# Antibody variants against a halobacterial PASTA domain-containing protein

Our target comes from a PASTA domain-containing protein of Halobacteria: MAIPGYDSSSVAEYTLERAGATVAVVAGVVPDAFDLEKSGRDPPVDGLAAPVDLVNVEELKAVEAISIELVYDPSRLPPGASPTDVSVAVETAEGWTPLESTVDLESTTVTATLNDHPPGSTVVAGYDDSDDSDVPSA

Our starting binder is an antibody Fv: VH: QVQLVQSGAEVKKPGASVKVSCKASGYDVDDHSLHWVRQAPGQGLEWMGRILFYNGDTKYAPRLQDRVTMTRDTSTSTVYMELSSLRSEDTAVYYCAREIKLGFGYWGQGTTVTVSS VL: DVVMTQSPLSLPVTLGQPASISCKSSQSVYNKRIGTVFNWFQQRPGQSPRRLIYEGSKRASGVPDRFSGSGSGTDFTLKISRVEAEDVGVYYCMQTRQDPFTFGQGTRLEIK

Here is the predicted structure of the unmutated complex.
């Protein structure tokens, strides 16, 4: 259910437990058609969980904040990976784009907060290897 | 580029009403709410309420809700704040402000309203 | 209503010296999903307010880096690392955690 009007005391919260996703929205209009669904998309190679669709995210109006929290599977991290390099990534025309994210190691969740619509509607927890450390197999 | 341009100064007698306008430009007005904040001489800031330009929904500060009305004109991208049953303590500068990132990122130039007998 | 209490209310400062302004809220201005919902504004003499800091610590566009915000929950601080003549004015904190939105009383910064 959308919360009429907005301020941060009227946060609309959506949970898709089987995908480990929680999204919170502060916006002037959150329509009833906005929701979370498990995506039919395959996760990217460096994905740490199943992707989630933000259904009808484009119908939000007067967005002040969107918080996207995803549970990630730490057993999927590559050897030597830092858990603090986990990010929320959004699918755009250019592929998966990482968002500035905060990791909670205790709950194995990663959270991104935006002050406007995300640049796409499908999100995933992923490993963001910023040092381009691909090593050829021997 | 974002501009909020307010109507000019007003002088009113106690018991009258005042209607202040705020014309928005430089952004999609449906994407942000507009708020009104006033400041009595030598005093701090008081939030009065807000209007969603998209659908006209309003929320008013409880102290003022019996006397304040906010409306909008979609054809001119203008919001209005009307305060009725004016008292001398309503003498203030009245600002419109655009909410962005859970705060007021842009402010109008202010409109001085003087209520004197 | 959330009461926002600033100290000091008057702050004379020597040019080039630091300044620090405190704001305390009667209730937390933190939302566990959205974060800190807290702003600082500057109002120069004769001008409209201008946002300096949002989300407790983030500098608004065009604000000099001598301004910084810190704090969490109920206790917030605005610092000016080196006060300049153009910094004269009144500084306000504000919360948007809950309706009605409320401001601190203001801190008047003056040059000694």
């Amino acid at each position: 259910m959308a919360i009429p009007g907005y301020d941060s005391s009227s946060v609309a919260e959506y949970t898709l437990e089987r995908a480990g996703a929680t999204v919170a929205v502060v916006a002037g209009v959150v329509p009833d058609a906005f929701d979370l669904e498990k995506s039919g998309r395959d996760p990217p190679v460096d994905g740490l969980a199943a992707p989630v669709d933000l259904v009808n995210v484009e119908e939000l109006k007067a967005v002040e904040a969107i918080s996207i929290e995803l549970v990630y599977d730490p057993s999927r991290l590559p050897p030597g990976a830092s858990p603090t390099d986990v990010s929320v990534a959004v699918e755009t025309a250019e592929g998966w784009t990482p968002l500035e994210s905060t990791v909670d190691l205790e709950s194995t969740t990663v959270t991104a907060t935006l002050n406007d619509h995300p640049p796409g509607s499908t999100v995933v927890a992923g490993y963001d290897d910023s040092d381009d450390s691909d090593v050829p197999s021997a | 580029q974002v501009q909020l341009v307010q109507s000019g100064a007003e002088v009113k007698k106690p018991g009258a009403s005042v209607k202040v306008s705020c014309k928005a430009s430089g952004y999609d007005v449906d994407d942000h709410s507009l708020h009104w904040v006033r400041q009595a001489p030598g005093q701090g800031l008081e939030w009065m309420g807000r209007i969603l330009f998209y659908n006209g929904d309003t929320k008013y500060a409880p102290r003022l809700q019996d006397r304040v009305t906010m409306t909008r004109d979609t054809s001119t991208s203008t919001v209005y704040m009307e305060l009725s049953s004016l008292r001398s303590e309503d003498t203030a500068v009245y600002y419109c402000a655009r909410e962005i990132k859970l705060g007021f990122g842009y402010w109008g130039q202010g409109t001085t309203v003087t209520v004197s007998s | 209503d959330v009461v926002m209490t600033q100290s000091p209310l008057s702050l004379p400062v020597t040019l080039g010296q630091p300044a620090s302004i405190s704001c305390k809220s009667s209730q937390s201005v933190y939302n566990k999903r959205i974060g800190t919902v807290f702003n600082w504004f500057q109002q120069r003499p004769g001008q409209s307010p201008r946002r300096l800091i949002y989300e407790g610590s983030k500098r608004a566009s065009g604000v000099p880096d001598r301004f910084s915000g810190s704090g969490s929950g109920t206790d917030f601080t605005l610092k000016i690392s080196r006060v300049e003549a153009e910094d004269v004015g009144v500084y306000y904190c504000m919360q948007t955690r809950q309706d009605p939105f409320t401001f601190g009383q203001g801190t008047r910064l003056e040059i000694k």

I'll label binder residues HC for heavy chain and LC for light chain, numbering sequentially along each. Residues without a chain label belong to the target. Nothing here is measured: structures and binding outcomes alike are computational predictions.

Let's walk around the site. Near the target's N-terminus, the heavy chain meets Tyr6, while the light chain meets Asp7 and the helical Ser8. CDR-L1 reaches across a set of strands, where LC Arg33 forms salt bridges with Glu13 and Glu69, and LC Ile34 rests against Val26 and Ala65. The backbone of CDR-H3 hydrogen-bonds to Glu64, and HC Tyr54 lies against the loop residues Val29 and Lys61.

Each trial mutates the best design so far, which I'll call the incumbent, and is judged against it.

## Around Tyr6, Asp7 and Glu64

We begin with LC Q98Y, and we would expect this variant to bind about as tightly as the incumbent. In CDR-L3, the glutamine only grazes Asp7, Ser8 and Ser9, and the tyrosine grazes just the serines, so the ring apparently finds little to rest on. Some packing against Tyr6 and a hydrogen bond to Ser8 disappear elsewhere, at no evident cost. We keep the starting design.

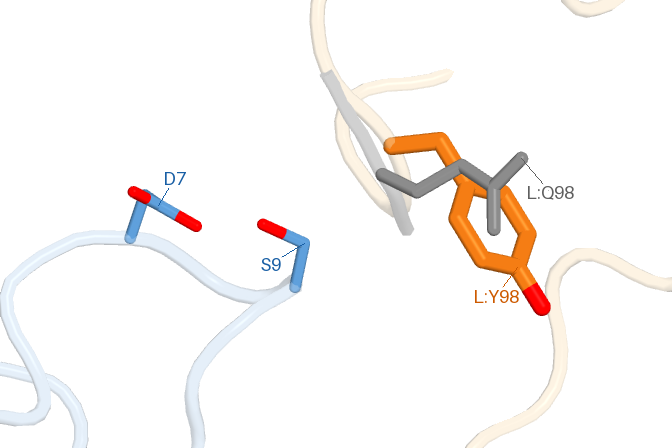
Here is LC Q98Y near Asp7 and Ser9, with the old side chain gray, the new one orange and target residues blue. Dashes in these pictures mark polar contacts in a single prediction; the discussion ignores those that don't recur across predictions.

Next, HC E99H with HC K101T shows poorer predicted binding. Both sit in CDR-H3. Histidine replaces a like-charge encounter with Glu64 by a hydrogen bond, which sounds attractive, but gives up the glutamate's hydrogen bond and packing with Tyr6. Threonine retains the lysine's backbone bond to Glu64 and its contact with Asn115. The looser hold on Tyr6 may be the cost, though we cannot separate the mutations. Neither is kept.

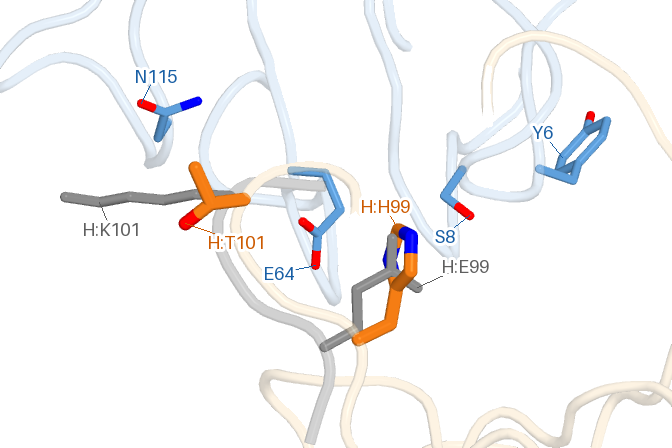
HC E99H and HC K101T appear with Tyr6, Ser8, Glu64 and Asn115.

HC L52I with LC F101H is predicted to perform on par with the incumbent. In CDR-H2, leucine sits snugly against Tyr6 and Gly28, whereas isoleucine hardly reaches them. In CDR-L3, histidine loses the phenylalanine's contact with Asp7. A new salt bridge from HC Lys59 to Asp7 might compensate, or the lost contacts may matter little. The incumbent stays.

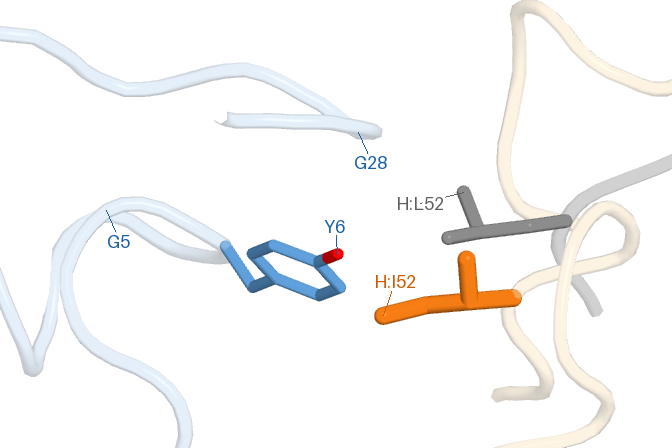
We see HC L52I beside Gly5, Tyr6 and Gly28.

Now take HC I100A with LC N31H, which we would expect to bind more tightly than the incumbent. In CDR-H3, alanine only brushes Glu64, as isoleucine does. In CDR-L1, the asparagine's hydrogen bond to the Ser8 backbone gives way to a histidine ring against Val11. Covering that nonpolar side chain plausibly helps, but neither mutation is tested alone. The bridge from HC Lys59 to Asp7 also appears, as it does in two variants that bring no gain. We carry both mutations forward.

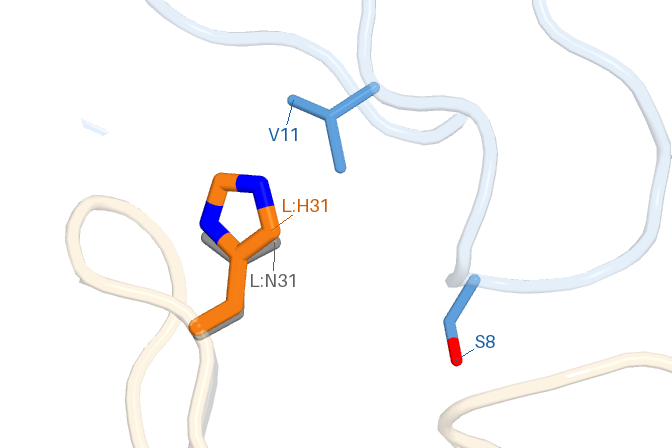
LC N31H is drawn with Ser8 and Val11.

On that background, HC K59Q with HC G105D shows better computed binding. In CDR-H2, glutamine trades the lysine's salt bridge with Asp7 for packing against Tyr6. In CDR-H3, neither glycine nor aspartate makes lasting contact with the target, so any effect there is presumably indirect. We cannot apportion the credit, but notice that a design can lose a salt bridge, grow more negative against an acidic target, and still improve. This becomes the incumbent.

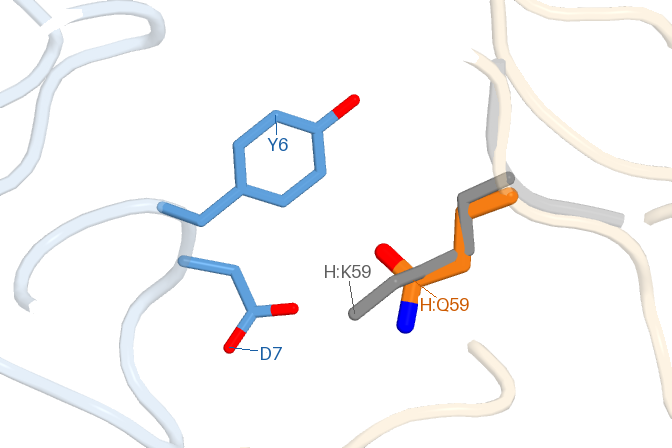
This view shows HC K59Q with Tyr6 and Asp7.

## The strand face and the neighboring helix

HC L102Y with LC R33N is predicted to perform far worse than the incumbent. Beforehand, HC Leu102 in CDR-H3 packs against Glu64 and bonds to it through the backbone. LC Arg33 bridges Glu13 and Glu69, lies across Thr22 and Ala24, and makes a backbone hydrogen bond to Ser67. The variant cannot be placed reliably on the target, so we have no new contacts to read. A short, neutral asparagine cannot supply those salt bridges, though the bulkier tyrosine may also contribute. We discard both.

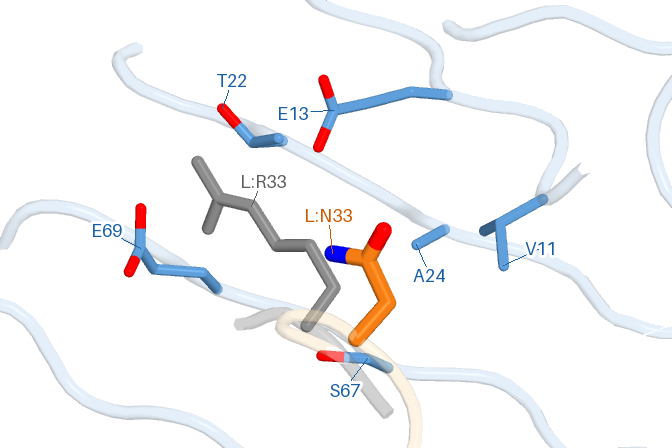
LC R33N is overlaid on the earlier design's pose, among Val11, Glu13, Thr22, Ala24, Ser67 and Glu69.

With HC N55Y and LC R97D, we would expect much weaker binding. The CDR-H2 tyrosine turns a glancing contact with Val29 into real packing, and the CDR-L3 aspartate still hydrogen-bonds to Ser8, as the arginine does. These contacts don't explain so large a loss. Reversing a charge near Asp7 could be unfavorable, but that is conjecture. The incumbent stands.

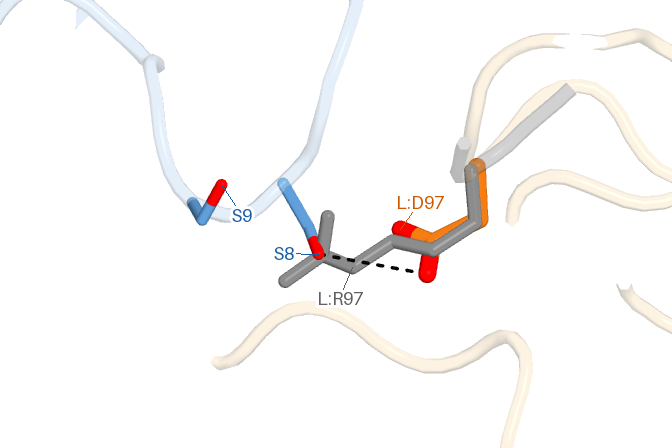
Here LC R97D sits beside Ser8 and Ser9.

The single mutation LC V37F shows better predicted binding. This CDR-L1 valine merely skims Ser8, while phenylalanine reaches Val26 on a strand. Its neighbors gain contacts too, HC Leu102 with Val26 and LC Ile34 with Ala24. Here we can credit one mutation, and my reading is that the larger ring completes a hydrophobic cluster shared by both antibody chains. We keep it.

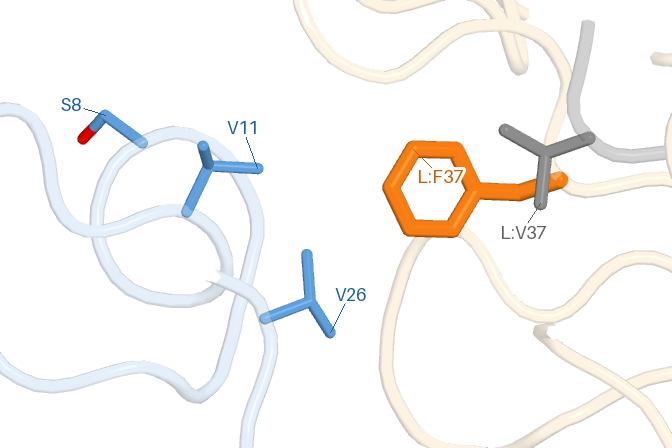
LC V37F appears with Ser8, Val11 and Val26.

## Asn115 and the CDR-L3 edge

In the next trial, LC E55S performs on par with the incumbent in the predictions. The CDR-L2 glutamate hydrogen-bonds to Asn115, which the shorter serine scarcely reaches. That bond seems to be worth little, perhaps because water can satisfy the same groups. We retain the glutamate.

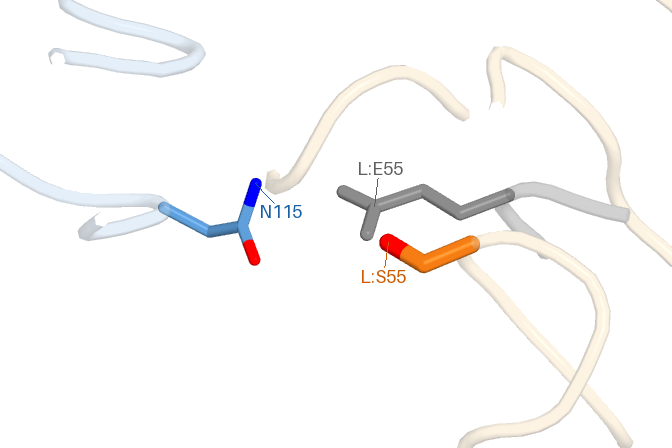
We see LC E55S next to Asn115.

We would expect LC D99V to bind about as tightly as the incumbent. By now, this CDR-L3 aspartate has no stable target contact, and valine only brushes Asp7 and Ser9. Elsewhere, HC Arg50 gains packing and a salt bridge with Asp7, plus a hydrogen bond to Ser8. Extra contacts evidently need not add up to a better design, and we leave this mutation behind.

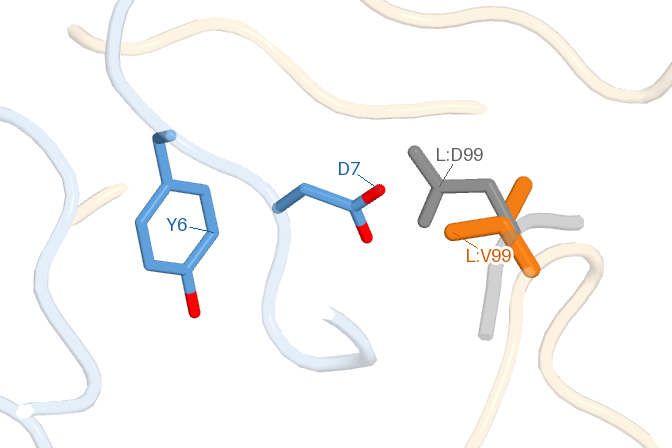
LC D99V is shown with Tyr6 and Asp7.

Pairing LC E55S with LC P100I leaves modelled binding essentially unchanged. The hydrogen bond to Asn115 goes again, and neither proline nor isoleucine in CDR-L3 engages the target. HC Leu102 also slips off Ala65. Since the serine alone is neutral, both mutations appear tolerated, but neither is adopted.

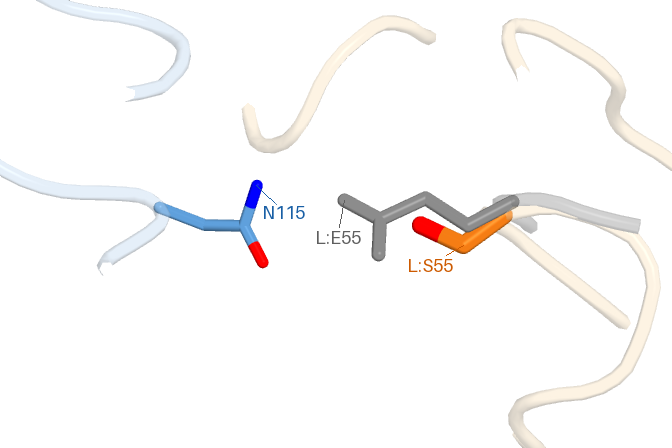
LC E55S, from the paired variant, is drawn with Asn115.

## CDR-H3 and the patch around Val26

HC A100P with LC R97L is predicted to perform worse than the incumbent. Proline, like alanine, just grazes Glu64. LC Arg97 now only skirts Asp7, Ser8 and Ser10, and leucine there gains a backbone-to-backbone hydrogen bond with Asp7. Elsewhere, LC Arg33 adds packing with Glu13, but HC Leu102 loses Val26 and Ala65, and LC Phe37 loses Val26. Loosening that cluster is a plausible cause, and either mutation might be responsible. We keep neither.

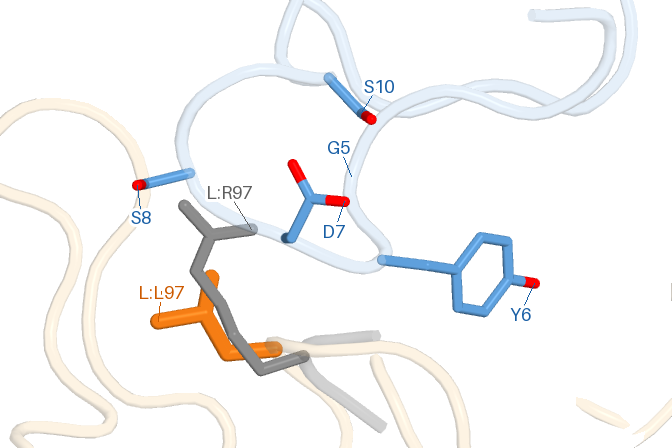
Here is LC R97L among Gly5, Tyr6, Asp7, Ser8 and Ser10.

For HC K101R with HC G103L, we would expect far weaker binding. Arginine preserves the lysine's contacts with Glu64 and Asn115 and adds a hydrogen bond to Asn115, while LC Glu55 loses its own. The new leucine lacks even the glycine's faint contact with Glu64, and HC Leu102 loses Ala65. Such modest changes hardly account for the drop. Perhaps CDR-H3 needs glycine's small size or backbone freedom, though the arginine could share the blame. The incumbent remains.

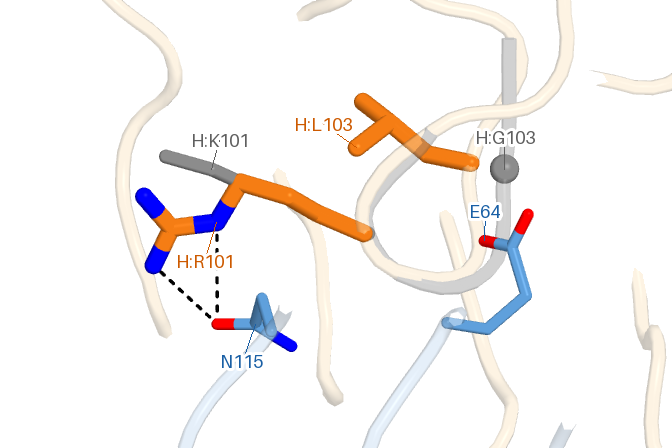
HC K101R and HC G103L appear with Glu64 and Asn115.

LC I34M shows poorer computed binding. This CDR-L1 isoleucine nestles against Val11, Ala24, Val26 and Ala65. Methionine keeps them all and adds Ile66, so lost contacts are not the explanation. A rigid, branched side chain may fit better, or pay less to be held still than a flexible one. We stay with isoleucine.

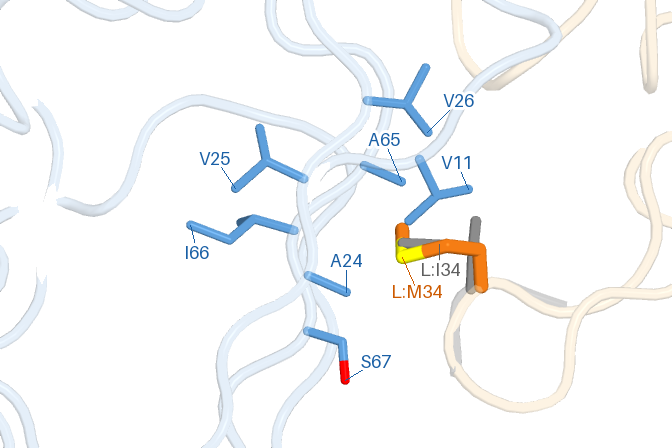
LC I34M is shown with target residues including Val11, Ala24, Val26, Ala65 and Ile66.

## The whole interface

The best design carries HC K59Q, HC I100A, HC G105D, LC N31H and LC V37F, and is predicted to bind far better than the start.

Here is its sequence: VH: QVQLVQSGAEVKKPGASVKVSCKASGYDVDDHSLHWVRQAPGQGLEWMGRILFYNGDTQYAPRLQDRVTMTRDTSTSTVYMELSSLRSEDTAVYYCAREAKLGFDYWGQGTTVTVSS VL: DVVMTQSPLSLPVTLGQPASISCKSSQSVYHKRIGTFFNWFQQRPGQSPRRLIYEGSKRASGVPDRFSGSGSGTDFTLKISRVEAEDVGVYYCMQTRQDPFTFGQGTRLEIK

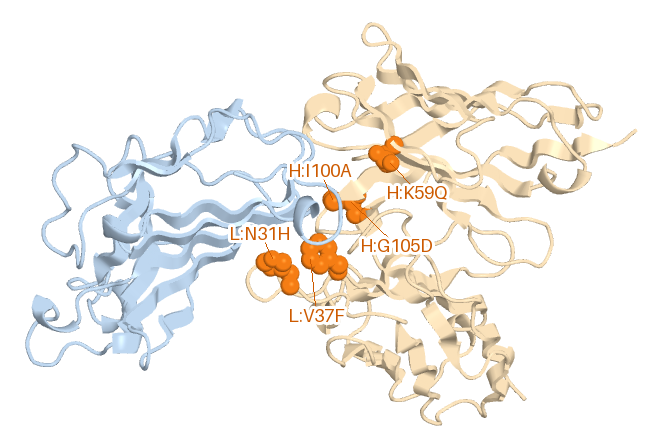
The final complex has the target in pale blue, the binder in pale orange and the side chains that differ from the start as orange spheres.

So what does this target want? The predictions favor nonpolar cover over Val11, Ala24, Val26 and Ala65: a large aromatic at LC 37 and a branched isoleucine at LC 34, flanked by LC His31 and HC Leu102. The first two preferences are the clearest, because single mutations test them.

Around that patch, the favored design offers the long, positive LC Arg33 to Glu13 and Glu69, and the backbone of HC Lys101 and HC Leu102 to Glu64. It also keeps the ring of HC Tyr54 against Val29 and Lys61, although no trial varies it. LC positions 55 and 98 through 101 look more forgiving.

The predictions argue against methionine at LC 34. With the caution that paired mutations demand, they also discourage removing the arginines at LC 33 and LC 97, putting tyrosine at HC 55, replacing HC Glu99 and HC Lys101, or introducing proline or extra bulk into the middle of CDR-H3.